The target is 5'-methylthioadenosine/S-adenosylhomocysteine nucleosidase (mtnN) from Buchnera aphidicola subsp. Baizongia pistaciae: MKKEIKKNYRIGIIAALQQEVQILFNKLKNYKINKISNITFYIGNIHNIHVVLAKSGVGKVFSGITCALLLQKYKVKFIINIGSAGSLNKNLKPGSIIIPTNVCYHDVNLTAFGYSIGQIKNCPKTFLSNTLMLKLTEKYLFENKIKYQKKLMISGDIFIDTCEKKSLLKKRFPKAIAVDMEAAAIAHVCYQFNIPILIIKSISDSSDINAADNFKYFINLASKNSSLVTINVLQTLFKNTKNILFDNNNRC

The starting nanobody, numbered sequentially, is: EVQLLESGGGEVQPGGSLRLSCAASGFTFSSYYMSWYRQAPGKQREWVSTITSGGSTNYAESVKGRFTISRDNAKNTLYLQMSSLRAEDTAVYYCATHYDLSSGEYYHFDYWGQGTLVTVKP

The two are predicted to dock like this:
């Protein structure tokens, strides 16, 4: 049974820090601001798409709460997580674009109970990004000759800033190319509510002894890059919605 | 065509100084963050220093206080002034750009220079 995609269809965009949301906030039209606790929501339009932009704060709990509020209070229909990430791949310089195919926790270990490292009980080994949104993002990136990587990203409540921590993560998660503190928690919430997610990150540091200093100097560049990809993904989504002829029969 | 051409490497005694240059062409140099990286034999390439488009500088802890990064936007040239050189500074030094989607010239991301060898005699 097909359902109509209504023109008030809402997209939730979530990032941890003001720098990570600022460019998208500057693009909002007819917006209002709501605060719930220390979480700020900006409700408006970007390219005629209804958007709820959220600054969540850092880490799994803040991002998880923010995501749940986006889904239940603001009734958003899919989530885009943006912002910065640390590199686990030596070929990823600050500013590089990452669109993870999947994410998992790096600070969860239930292997004593037969689960894979990073796997939560009653959850998949990794949480998947939405395939259609990945393809739309890749189309934009390809048409503009923007290089990117799509692989596993891992999340935990630890800023990775030593060679020892980085090496341990690379050993435990050899397919992971990047690390952040939010994406797996947001994807986990989306999994529980059966909501599609897209993750767009840009590298701010190399997850080594210099990571904190690099983050300070590259956070604005990484935030700009992740935001500009997101803005153009929204434009592509708006065009595809019109071209696919969204009547009373929605895509599943 | 994007080009990054490093020069100024050579052999130096411990405690000595060298100045590296990177001539850039084929993109709007002044709009980009620029960095130096280095790779010692058998080691992974590591970050050394960055200068932003606005001129703010940042250094790896291992070189802080000994190296100075600078840029001349009129000459499209990046510099690294190295002093108090040590044996562990021996490496091939590379200049690099960082991706900036606001510039409109974002296909420069994977360019590295050919590198310039710095050897600090034991």
């Amino acid at each position: 049974m097909k359902k109509e995609i209504k023109k008030n269809y809402r997209i939730g965009i979530i990032a941890a820090l003001q720098q990570e949301v600022q460019i998208l906030f500057n693009k909002l039209k007819n917006y209002k601001i709501n605060k719930i606790s220390n979480i700020t929501f900006y409700i408006g339009n970007i390219h005629n798409i209804h958007v709820v932009l959220a600054k969540s704060g850092v880490g799994k709990v803040f991002s998880g709460i923010t995501c749940a509020l986006l889904l239940q209070k603001y009734k958003v229909k899919f989530i885009i997580n943006i912002g910065s990430a640390g590199s686990l791949n030596k070929n990823l310089k600050p500013g590089s674009i990452i669109i993870p195919t999947n994410v998992c926790y790096h600070d969860v270990n239930l292997t004593a109970f037969g689960y894979s490292i990073g796997q939560i009980k009653n959850c998949p080994k990794t949480f998947l990004s939405n395939t259609l949104m990945l393809k739309l993002t890749e189309k934009y990136l390809f048409e503009n000759k923007i290089k990117y990587q799509k692989k596993l990203m891992i999340s935990g409540d630890i800023f990775i800033d030593t060679c020892e921590k980085k090496s341990l993560l690379k050993k435990r998660f050899p397919k992971a190319i990047a690390v952040d503190m939010e994406a797996a928690a947001i994807a986990h919430v989306c999994y529980q509510f059966n909501i599609p997610i897209l993750i767009i990150k840009s590298i701010s540091d190399s997850s080594d002894i210099n990571a904190a200093d690099n983050f300070k100097y590259f956070i604005n560049l990484a935030s700009k890059n992740s935001s500009l990809v997101t803005i153009n993904v929204l434009q592509t989504l708006f065009k595809n919605t019109k071209n696919i002829l969204f009547d009373n029969n929605n895509r599943c | 065509e994007v080009q990054l051409l490093e020069s100024g490497g050579g052999e130096v005694q411990p405690g000595g100084s060298l100045r590296l240059s990177c001539a850039a062409s084929g993109f709007t140099f002044s709009s980009y963050y620029m960095s130096w990286y280095r790779q010692a034999p058998g080691k992974q390439r590591e970050w050394v220093s960055t200068i932003t488009s606005g001129g703010s500088t940042n250094y790896a802890e291992s070189v802080k206080g000994r190296f100075t990064i600078s840029r001349d936007n009129a000459k499209n040239t990046l510099y690294l002034q190295m002093s108090s050189l040590r044996a562990e500074d021996t490496a091939v030094y590379y200049c690099a750009t960082h991706y900036d989607l606001s510039s409109g010239e974002y296909y420069h991301f994977d360019y590295w220079g050919q590198g310039t060898l710095v050897t600090v005699k034991p």

Every structure and change in binding here is a computer prediction, and none has been measured.

What are the nanobody mutations S102D and H108D likely to do to binding? Likely enhance it. In CDR3, H108 has no steady partner, whereas D108 forms a salt bridge with the target's K147. D102 gives up serine's hydrogen bond to target K224 but reaches L228. Acids plausibly suit this lysine-rich surface, though neither mutation is tested alone. This design becomes the template for further changes.

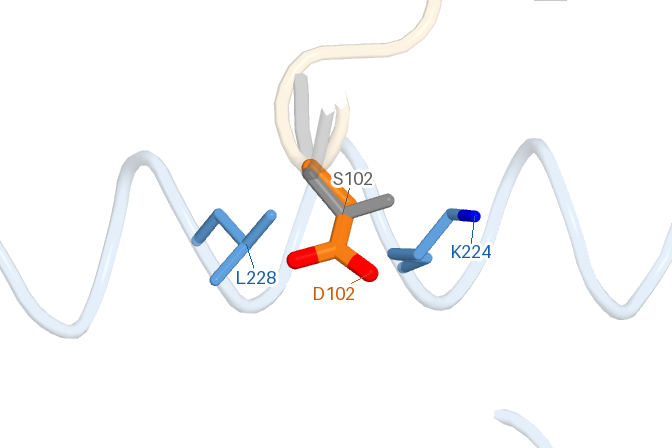
S102D beside target K224 and L228, with the old side chain gray, the new one orange and target residues blue. Each close-up shows one of several predicted models, with close polar atoms joined by dashes; some don't hold up in repeat predictions, and the text doesn't count them.

If T50V and F109Y were adopted, would they be worth keeping? Probably not: predicted binding seems to decline, so the template stays. In CDR2, V50 still lies against target Y217 and F218, but the hydrogen bonds from the nearby nanobody backbone to Y217 are reshuffled. In CDR3, Y109 only repeats phenylalanine's backbone bond to target K93.

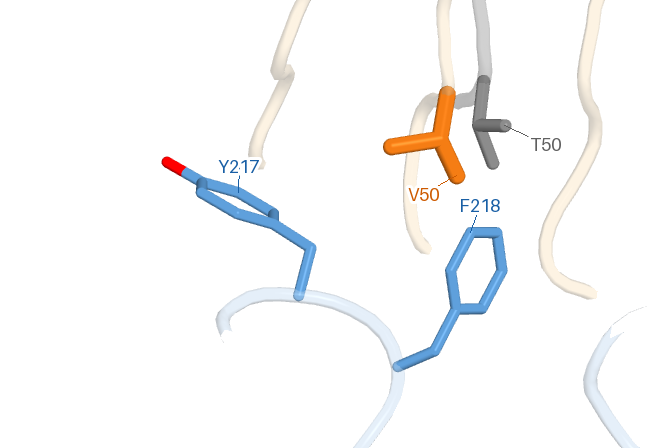
T50V beside target Y217 and F218.

Is the L101V design's predicted binding stronger or weaker? Weaker, so leucine stays. This CDR3 residue rests against target I146, N225 and L228. Valine keeps the backbone bond to N225 but trades I146 for I97 and V229. Both side chains are hydrophobic, which suggests that leucine's reach and shape matter here.

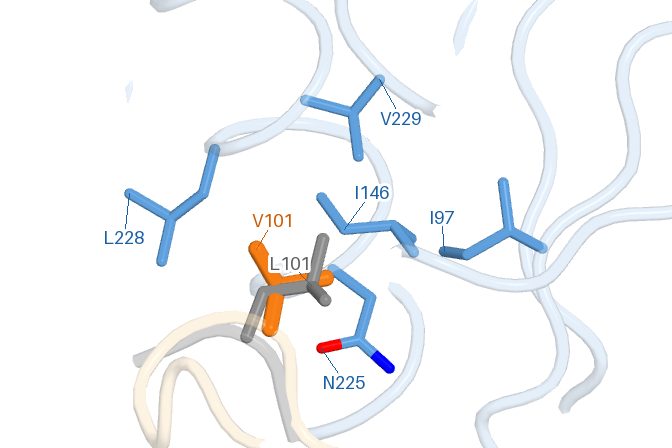
L101V among target I97, I146, N225, L228 and V229.

What are T50V, T52S and A96T likely to do to binding? Likely nothing, and the template stands. In CDR2, V50 loses a backbone bond to target Y217, while S52 keeps one. At the base of CDR3, T96 hydrogen-bonds to target K93, which alanine only grazes. The nanobody's D108 loses its salt bridge, so gains and losses may cancel.

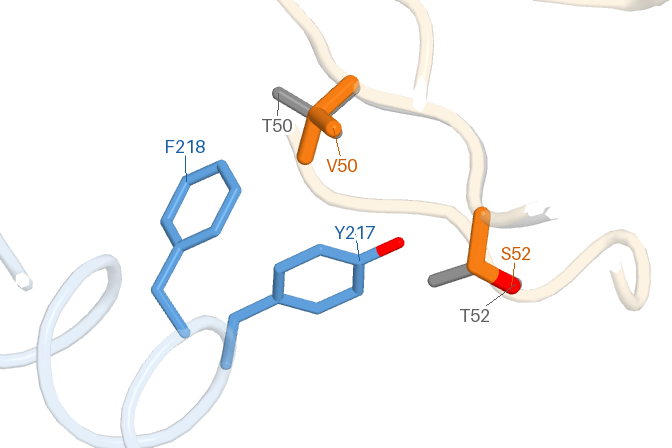
T50V and T52S beside target Y217 and F218.

Would T97S, D102S, Y106V and F109Y, all in CDR3, be worth keeping? Yes, predicted binding improves, making this the template. Y109 now leans on target K147 and hydrogen-bonds to its backbone, something phenylalanine's side chain cannot do. Position 106 shifts from target N144 and I146 to K145, S97 preserves a backbone bond to target K93, and the restored S102 touches target K224. Tyrosine's contacts may help, but the four mutations share the credit.

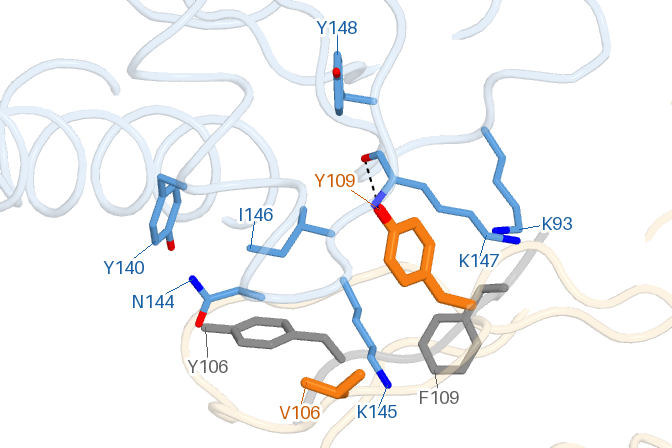
Y106V and F109Y with target K93, N144, K145, I146 and K147.

Stronger or weaker: which describes predicted binding with N58L and H98I? Far weaker, and both are dropped. In CDR3, H98 sits against target K93, P94 and F218 and hydrogen-bonds to the backbone of P94. Isoleucine cannot make that bond and hardly reaches the surface. In CDR2, L58 adds contact with target D213 and N214, putting a greasy group beside polar ones. Either change could be responsible.

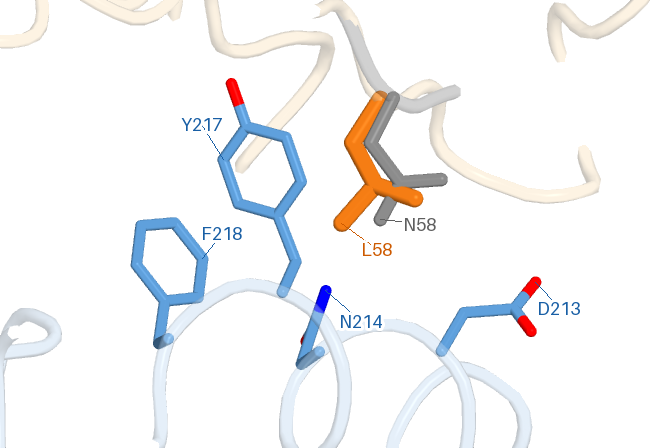
N58L beside target D213, N214, Y217 and F218.

How are Y109E and D110Y likely to affect binding? Hardly at all, so the template is unchanged. The salt bridge to target K93 passes from D110 to E109, while Y110 lies against target K147 and Q149. These CDR3 neighbors still supply an acid and an aromatic ring, which may explain the tolerance.

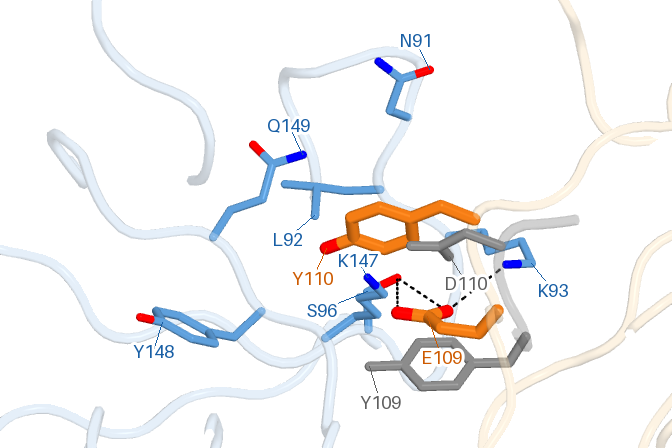
Y109E and D110Y with target K93, S96, K147 and Q149.

If T50V, E105Y and V106T were adopted, would they earn their place? No, predicted binding declines. V50 keeps its contact with target F218, position 105 in CDR3 has no steady partner either way, and T106 adds a hydrogen bond to the backbone of target K145. However, the nanobody's A96, S97 and H98 lose contact with target K93 as its Y107 moves in, a rearrangement that may outweigh the new bond.

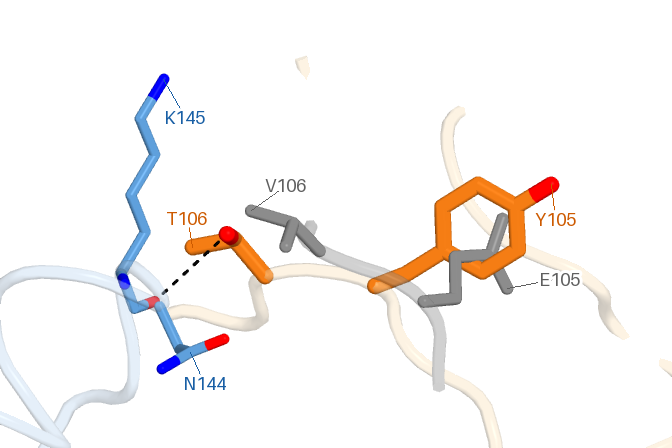
V106T and E105Y with target N144 and K145.

Is predicted binding stronger or weaker with T50V, T52S and Y109M? Neither; it is about equal, and the template stays. V50 and S52 both pick up target Y217. M109 keeps the backbone bond to target K93 but loses tyrosine's hold on K147, so a gain in CDR2 may be offset in CDR3.

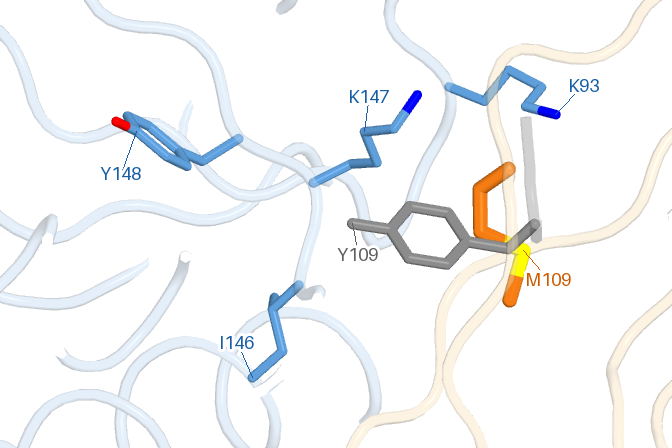
Y109M with target K93, I146, K147 and Y148.

What are T50V and T52S alone likely to do to binding? Likely enhance it slightly, and they join the template. Nonpolar V50 meets the rings of target Y217 and F218, where threonine meets only F218, and the nanobody backbone at S52 and S56 bonds to Y217. This design differs from the previous one only at 109, suggesting a small advantage for tyrosine over methionine.

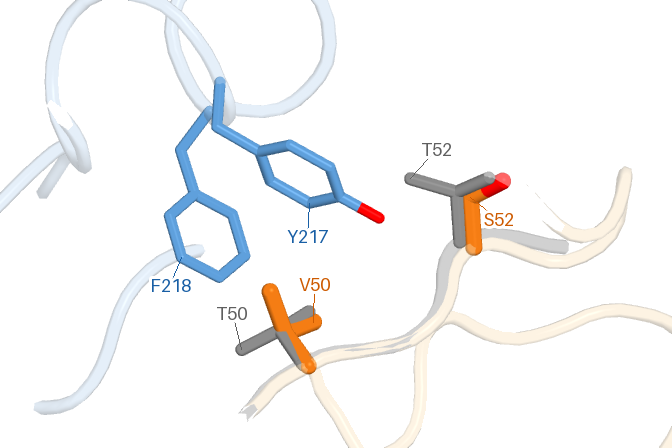
T50V and T52S next to target Y217 and F218.

Would Y33G, L101H and D110E be worth adopting? No, predicted binding falls sharply. In the template, Y33 of CDR1 covers target Y217, F218 and L221, L101 fills a largely hydrophobic patch, and D110 pairs with target K93. This design cannot be placed reliably on the target, so its contacts are unknown. Removing the ring or making position 101 polar is a plausible cause.

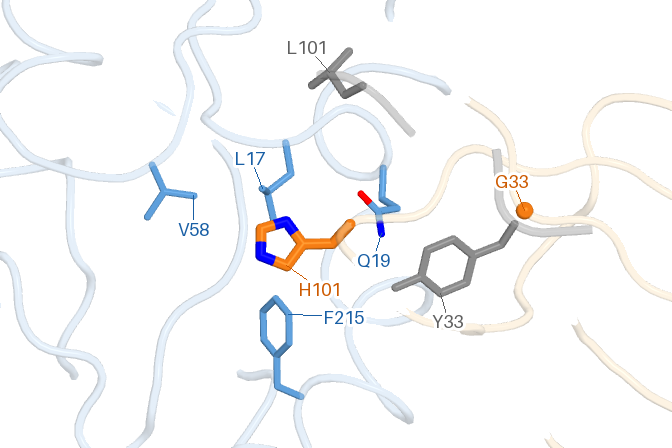
L101H and Y33G, with the template overlaid on the new pose, near target L17, Q19, V58 and F215.

Pick the word for the S97A design's predicted binding: stronger or weaker? Slightly weaker, so serine stays. Alanine removes a hydroxyl from CDR3 yet keeps the backbone bond to target K93. The contacts do not explain the dip.

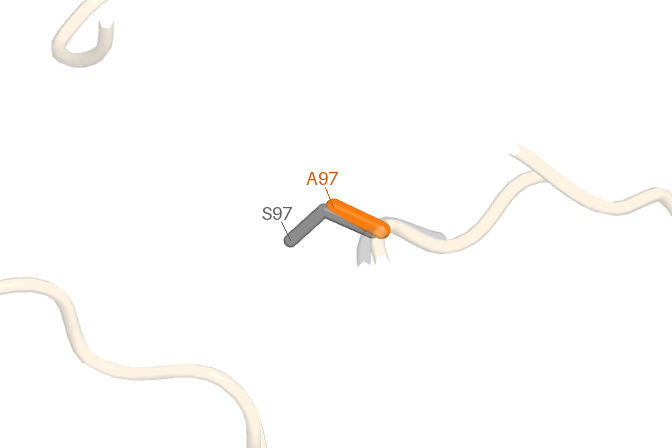
S97A, with no target residue close enough to draw.

What are A96T and E105D likely to do to binding? Likely nothing, so neither is kept. T96 turns simple contact with target K93 into a hydrogen bond, and position 105 still lacks a steady partner. The nanobody's D108 salt bridge and Y109 backbone bond disappear, perhaps canceling the gain.

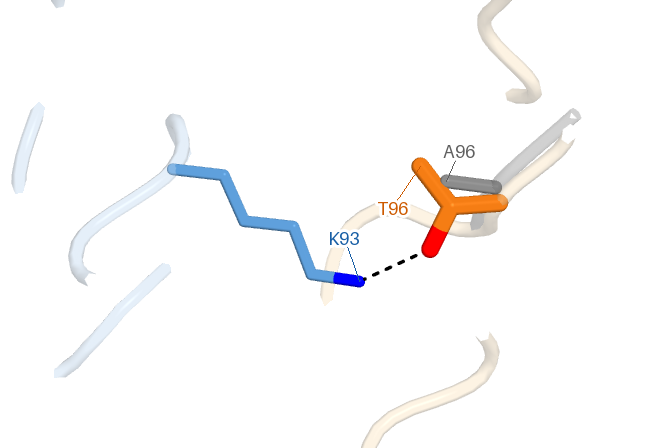
A96T beside target K93.

If E105D were adopted by itself, would it be worth keeping? Not especially; predicted binding barely changes, and the template stays. Neither acid holds on to the target, so shortening the side chain probably matters little.

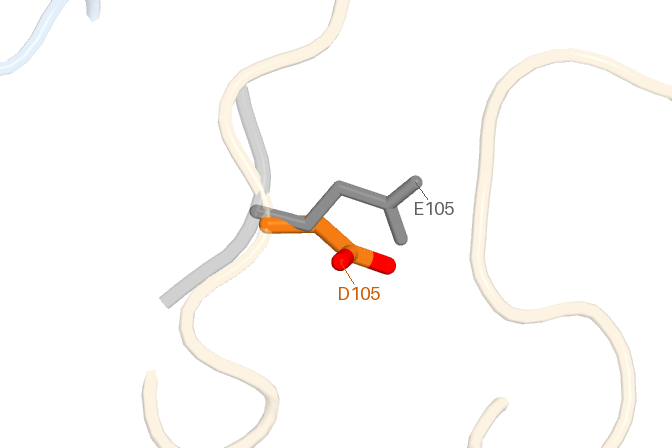
E105D, with no target residue near enough to show.

The best design carries T50V, T52S, T97S, Y106V, H108D and F109Y. Its interface is modeled with confidence, and it is predicted to bind far better than the starting nanobody: EVQLLESGGGEVQPGGSLRLSCAASGFTFSSYYMSWYRQAPGKQREWVSVISSGGSTNYAESVKGRFTISRDNAKNTLYLQMSSLRAEDTAVYYCASHYDLSSGEVYDYDYWGQGTLVTVKP

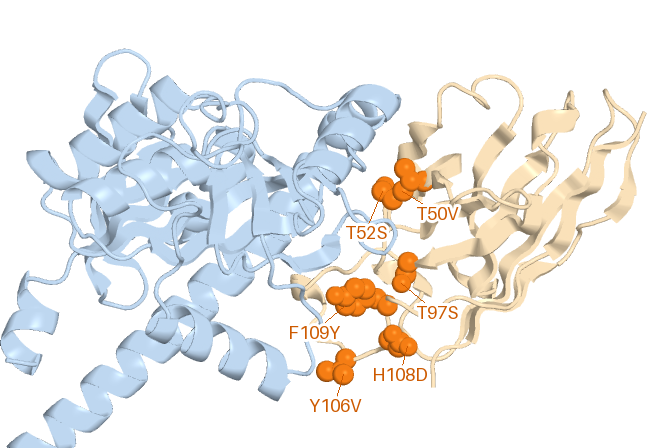
The final complex, with the target pale blue, the nanobody pale orange and side chains that differ from the start as orange spheres.

The predictions favor a binder that covers the target's hydrophobic patches and answers its lysines with acids. Target Y217, F218 and L221 suit an aromatic ring at nanobody position 33, with modest help from valine at 50 and serine at 52 together. In CDR3, the favored set is histidine at 98 against target P94, leucine at 101 between target I146 and L228, tyrosine at 109 beside target K147 and, narrowly, serine at 97. The nanobody's D100, D108 and D110 pair with target K224, K147 and K93 respectively, though the acid and ring at 109 and 110 can trade places.

The predictions argue against shortening L101 to valine, and most strongly against the combinations that make 58 and 98 aliphatic or that strip Y33 while making 101 polar. They also give little reason to add a hydrogen bond at 96 or 106 when existing contacts with the target's lysines are lost along the way.